# Side-chain swaps in a nanobody against a Halobacteriales growth inhibitor

Target, a growth inhibitor from unclassified Halobacteriales: MVARHCCGTRGDRGLRRVARGRRREGVALAPYERGDVVWHPAPFRDGGRPYVILSDDDHPFYGEEYVAIGVTTTERKRAVALTPETWDEGGSPKPSWASPWYILTVKHATISDRLGLITPETTNEIATKVAKLIGVDTSSE

Starting nanobody, numbered sequentially rather than by an antibody scheme: QVQLQESGGGLVQAGGSLRLSCAVSGIAISKANLYWYRQAPGKQRELVAIIPIGGSTYYADSAKGRFTISRDNTKNTVYLQMDNLKPEDTAVYYCNAQKGFNEYWGQGTQVTVSS

Computed backbone of the complex, before any changes:
Amino acid sequence: MVARHCCGTRGDRGLRRVARGRRREGVALAPYERGDVVWHPAPFRDGGRPYVILSDDDHPFYGEEYVAIGVTTTERKRAVALTPETWDEGGSPKPSWASPWYILTVKHATISDRLGLITPETTNEIATKVAKLIGVDTSSE
Amino acid sequence: QVQLQESGGGLVQAGGSLRLSCAVSGIAISKANLYWYRQAPGKQRELVAIIPIGGSTYYADSAKGRFTISRDNTKNTVYLQMDNLKPEDTAVYYCNAQKGFNEYWGQGTQVTVSS
Repeated sequence: MVARHCCGTRGDRGLRRVARGRRREGVALAPYERGDVVWHPAPFRDGGRPYVILSDDDHPFYGEEYVAIGVTTTERKRAVALTPETWDEGGSPKPSWASPWYILTVKHATISDRLGLITPETTNEIATKVAKLIGVDTSSE
Repeated sequence: QVQLQESGGGLVQAGGSLRLSCAVSGIAISKANLYWYRQAPGKQRELVAIIPIGGSTYYADSAKGRFTISRDNTKNTVYLQMDNLKPEDTAVYYCNAQKGFNEYWGQGTQVTVSS
């Protein structure tokens, strides 16, 4: 990702920024980004919940699939609390925790919408806890 | 502080239209998830429409096809366009904004649809 901004005049042009909220047949046209919180499959239907997007454009299926972390309303040890200060945009209807063990791939077409954006610091905290759970040493933490 | 003020309600004949507005101060609506609810006499408050920060729109089955939620970020205002109104749409309509875990409510505007 390092050199992208110096040579990235293609798919990163303002069309994505201008069209970020743009949708076609209920599906967002722009990819979701790391730190986005999305609702899957529907905001006001049973069975949906928020997910934190952890992946970015290094994902081989970026724009089609995302690595995401489930958000729950149950406080658990080692979960990351999503406090009001952790939200740069939007929010969730209830106090919430990102659960690092609740890791999955979410397909772009199944995401109902973006509900918010959490801070990079909180996103990195979640990612660090995921790494620890899958056996990566994060002693720099 | 955060304030939401609904307007645009009133009396309308069945089949008619109304546009509700919700002027918001104290937060930018571009950073909030936005809702319309309604409450008929003797009934529980029910969700009518949602527009999250991502910009998609979702509607309760009773409103789908007749109501349209929208927002104007430059005026910091949320709208509910209500078309083909029916007597069962008679209720107090509330706008609601959510940021973080906080919910902010307006005082409501009365909509009365005569048969």

All structures here were computed, so every effect on binding is a prediction, not a measurement.

## Trial 1

Making I53->V and Y58->F in the binder's CDR2 raised predicted binding. V53 kept the target's R114 and L115 but left E89, G90 and G116. Without its hydroxyl, F58 lost a hydrogen bond to the target's S112 backbone, yet retained its packing and added D113. Binder S56 gained a hydrogen bond to target R23. Neither swap could be credited alone, and the pair became the template, the design carried forward.

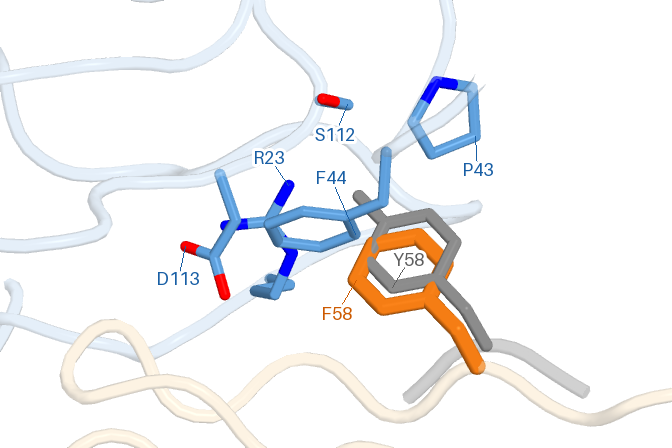
Y58->F near target F44, S112 and D113, with the old side chain gray, the new one orange and target residues blue. In every panel, a dashed line is a polar contact in that particular model; some don't hold up in repeat predictions, and the text doesn't count them.

## Trial 2

When Q98->N was modeled in CDR3, the complex was stabilized. Glutamine had packed against the target's S92 and P93. Asparagine also reached G91 and hydrogen-bonded to the S92 backbone, suggesting that the shorter amide fitted this loop better. N98 joined the template.

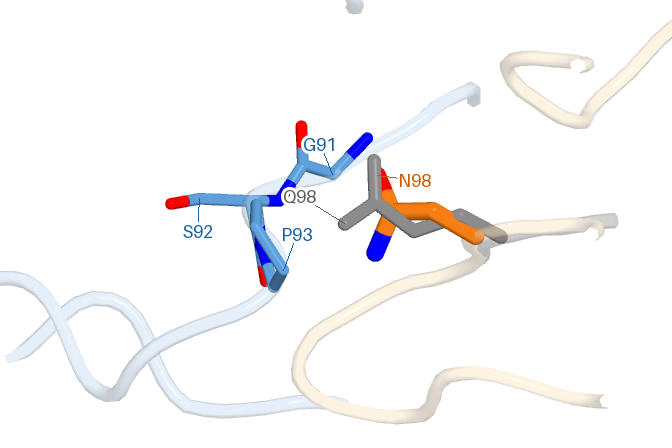
Q98->N beside target G91, S92 and P93.

## Trial 3

In silico, G55->K in CDR2 lowered affinity sharply. The backbone hydrogen bond to target D113 survived and binder A60 gained contact with target F44, so the contacts did not explain the drop. Perhaps this turn needed glycine's backbone freedom.

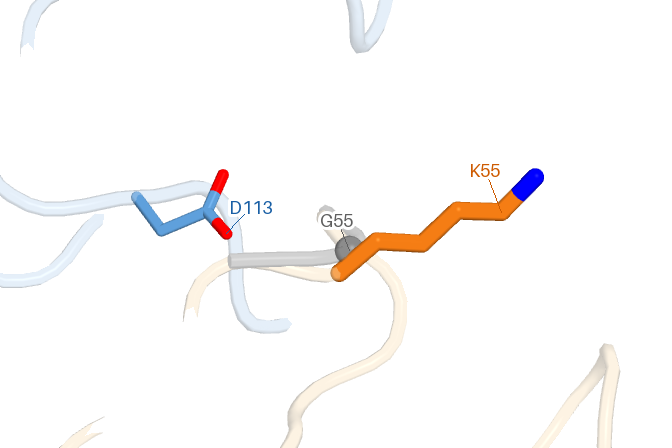
G55->K beside target D113.

## Trial 4

After G100->I and F101->I in CDR3, predicted affinity fell far below the template's. G100 had made backbone hydrogen bonds with the target's G90 and S92, while F101 had rested on T83, P84 and P95. The variant could not be placed reliably on the target. Two adjacent branched residues may have distorted the loop.

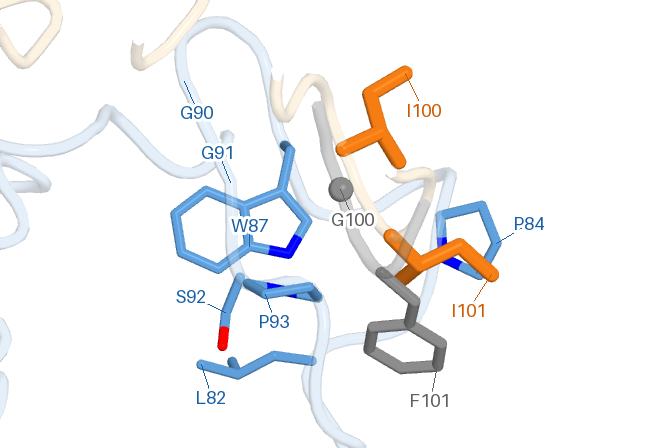
G100->I and F101->I near target P84, W87, G90 and S92.

## Trial 5

Making P52->Y in CDR2 and N98->H in CDR3 greatly reduced predicted binding. Proline had sat against the target's D113 and L115, and asparagine against G91 through P93. No trustworthy binding arrangement emerged, so crowding by either aromatic ring was only a possibility.

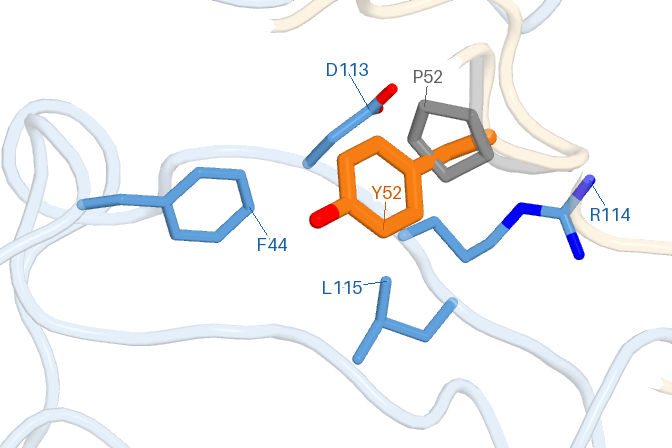
P52->Y, laid onto the earlier design's pose, near target F44, D113 and L115.

## Trial 6

When K99->R and G100->I were modeled in CDR3, the complex was strongly destabilized. Lysine had packed on the target's E89 and G90; arginine kept E89 and hydrogen-bonded to the W87, D88 and G90 backbones. I100 preserved glycine's backbone bonds and added packing on target P84 and W87, while binder N98 lost target P93. The added contacts made a poor guide here, and may have come with strain.

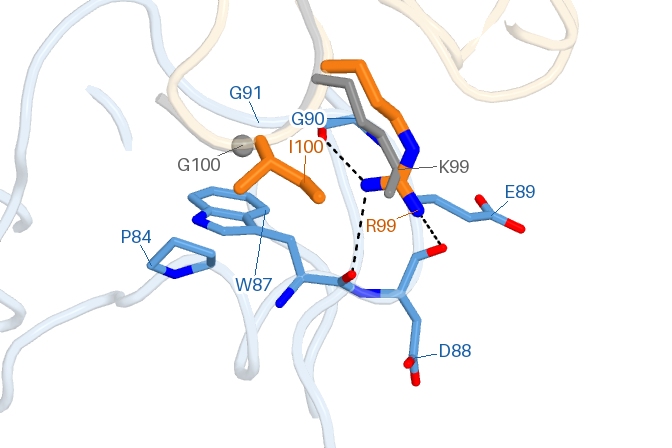
K99->R and G100->I near target P84, W87, D88, E89 and G90.

## Trial 7

In silico, P52->V with N98->F lowered affinity substantially. V52 held the target's D113 but lost L115. F98, lacking an amide, gave up the S92 hydrogen bond as well as contact with G91. Binder V53, S56 and F58 lost packing on target R114, R23 and D113, respectively, suggesting a loosened CDR2 that a new contact between binder N102 and target P84 did not offset.

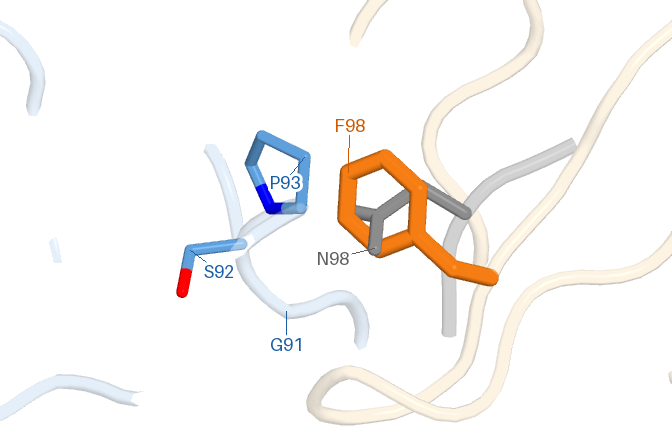
N98->F beside target G91, S92 and P93.

## Trial 8

Predicted affinity decreased following N33->M in CDR1 and F101->I in CDR3. Methionine still touched the target's L115 but could not reproduce asparagine's hydrogen bonds to the G91 and L115 backbones. I101 retained only P84 of phenylalanine's three target partners. Either loss could have been responsible.

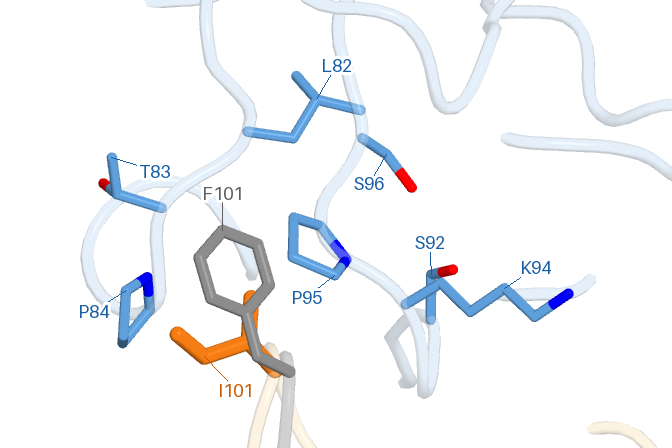
F101->I near target T83, P84 and P95.

## Trial 9

Making I29->V in CDR1 and F101->M in CDR3 raised predicted binding. Position 29 had no consistent target contact before or after, and methionine covered the same target residues as the ring: T83, P84 and P95. Its flexible chain may have settled there more comfortably, though an indirect effect of V29 remained possible. Both entered the template.

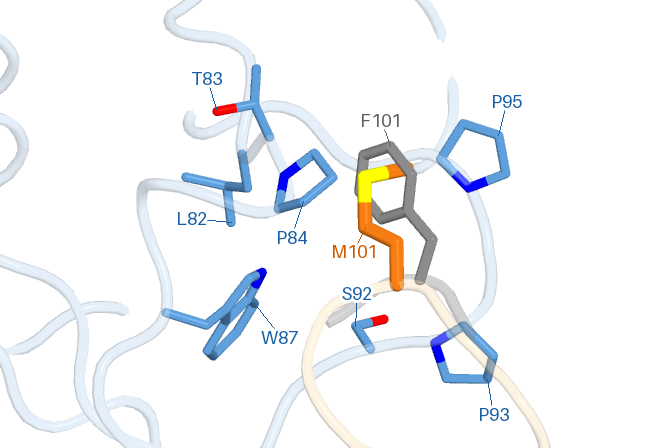
F101->M near target T83, P84 and P95.

## Trial 10

When N33->T and N98->R were modeled, the complex was severely destabilized. N33 had bridged the target's G91 and L115 backbones, and N98 had packed on G91 and P93. The variant's position on the target was uncertain. Threonine may have been too short to bridge, or arginine too long to fit.

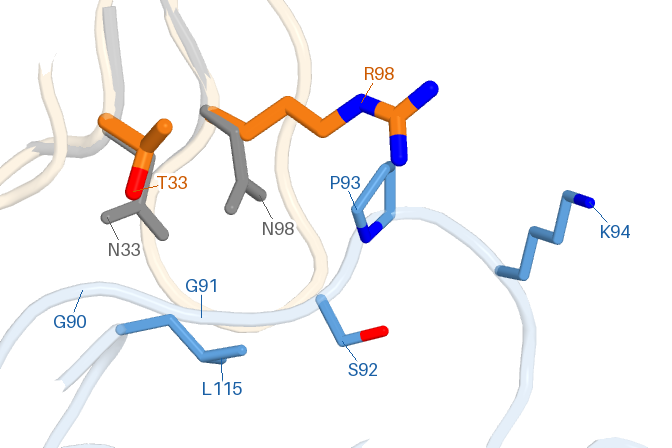
N33->T and N98->R, laid onto the earlier design's pose, near target G91, P93 and L115.

## Trial 11

In silico, G55->K with S56->H in CDR2 lowered affinity sharply. Both positions kept their bonds to target D113, but histidine lost serine's hydrogen bond and packing with target R23. Since K55 alone had already been very costly, H56 could not be assigned the blame.

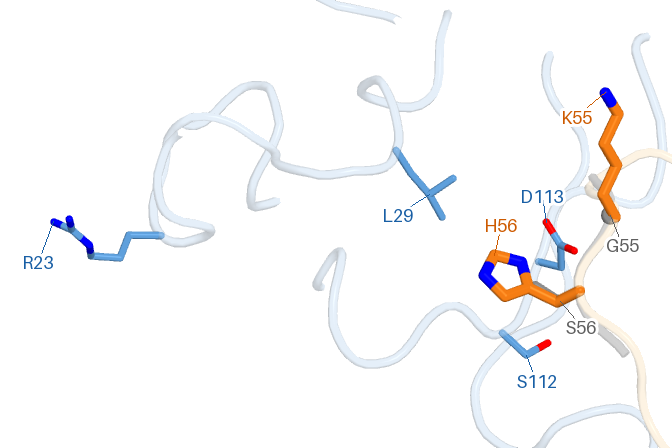
G55->K and S56->H near target R23 and D113.

## Trial 12

Predicted affinity decreased following G55->H. The backbone bond to target D113 again persisted, but the binder shifted and its S56 lost target R23. With lysine also disfavored, this supported the inference that the turn preferred glycine.

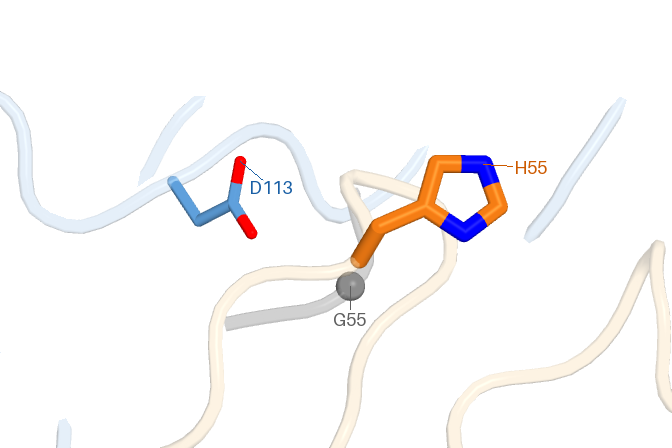
G55->H beside target D113.

## Trial 13

Making Y59->H in CDR2 and M101->L in CDR3 left predicted binding about the same. Tyrosine had only grazed the target's F44, and histidine made no lasting contact. Leucine kept target P84 but lost T83 and P95, while binder P52 gained F44. Broad coverage by position 101 thus seemed dispensable, at least in this pairing. The template was unchanged.

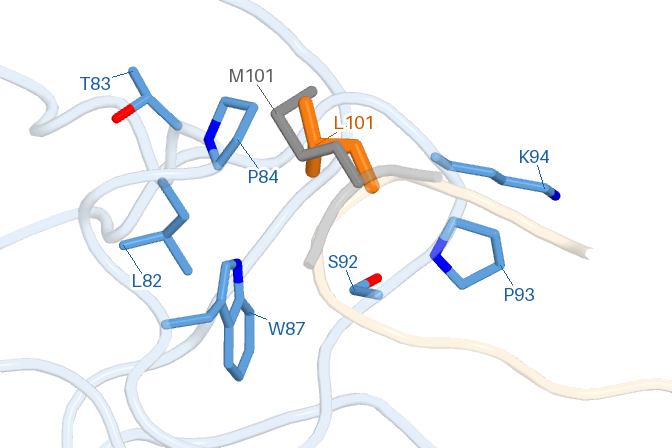
M101->L near target T83 and P84.

## Trial 14

When P52->S and V53->E were modeled in CDR2, the complex was strongly destabilized, with no dependable pose. Proline had packed on the target's D113, and valine on R114 and L115. Losing proline's rigidity or putting a charge against leucine could each have hurt.

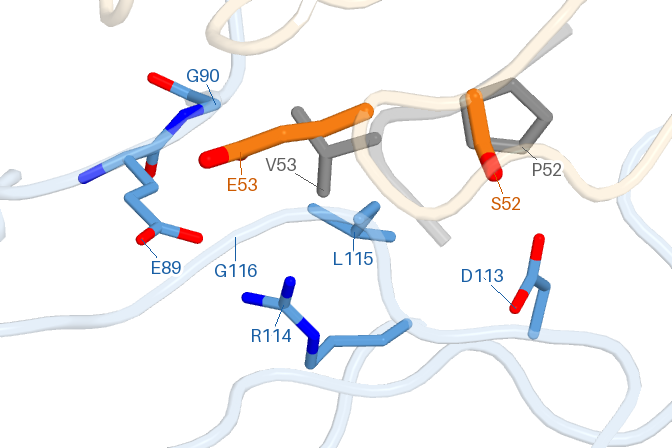
P52->S and V53->E, laid onto the earlier design's pose, near target D113, R114 and L115.

## Trial 15

In silico, A32->S in CDR1 with S56->G in CDR2 raised affinity. Neither residue at 32 touched the target consistently. G56 surrendered serine's contacts with target R23 and D113 except the backbone bond to D113, while binder P52 gained target F44. A more flexible turn may have helped, but the swaps were not separated. Both were kept.

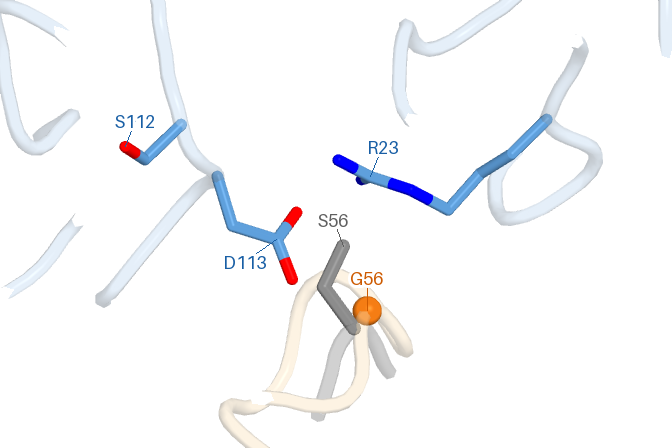
S56->G near target R23 and D113.

## What the target wants

The best design carried I29->V, A32->S, I53->V, S56->G, Y58->F, Q98->N and F101->M. It had a confidently modeled interface and far better predicted binding than the start.

Final sequence: QVQLQESGGGLVQAGGSLRLSCAVSGIAVSKSNLYWYRQAPGKQRELVAIIPVGGGTFYADSAKGRFTISRDNTKNTVYLQMDNLKPEDTAVYYCNANKGMNEYWGQGTQVTVSS

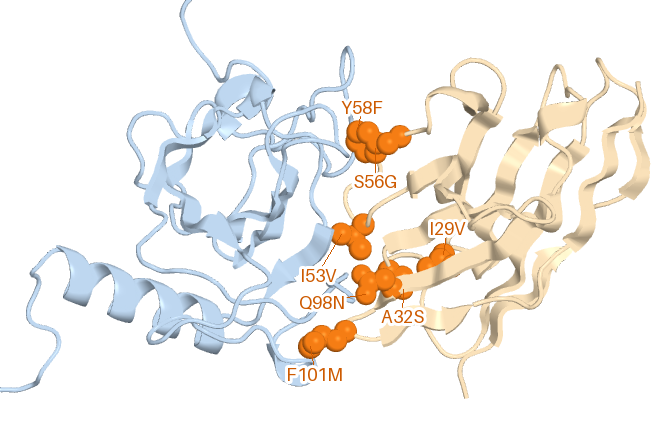
The whole final complex, with the target pale blue, the binder pale orange and side chains that differ from the start as orange spheres.

The predictions favored a binder that paired closely with two target segments, G90 to P93 and S112 to L115. Binder N33 bridged them with its amide, K31 and G100 bonded to the first through their backbones, and glycines 54 to 56 did likewise with the second. A small amide suited binder position 98, although its S92 hydrogen bond was absent from the final model.

Around this network, the models favored nonpolar packing: binder I50, P52 and F58 on target F44, compact V53 on R114 and L115, and flexible M101 on T83, P84 and P95.

They argued most directly against bulky replacements for binder G55. Variants that replaced N33, P52 or G100, enlarged N98 or put a charge at 53 also fared poorly, but those swaps always came in pairs, leaving their individual costs uncertain.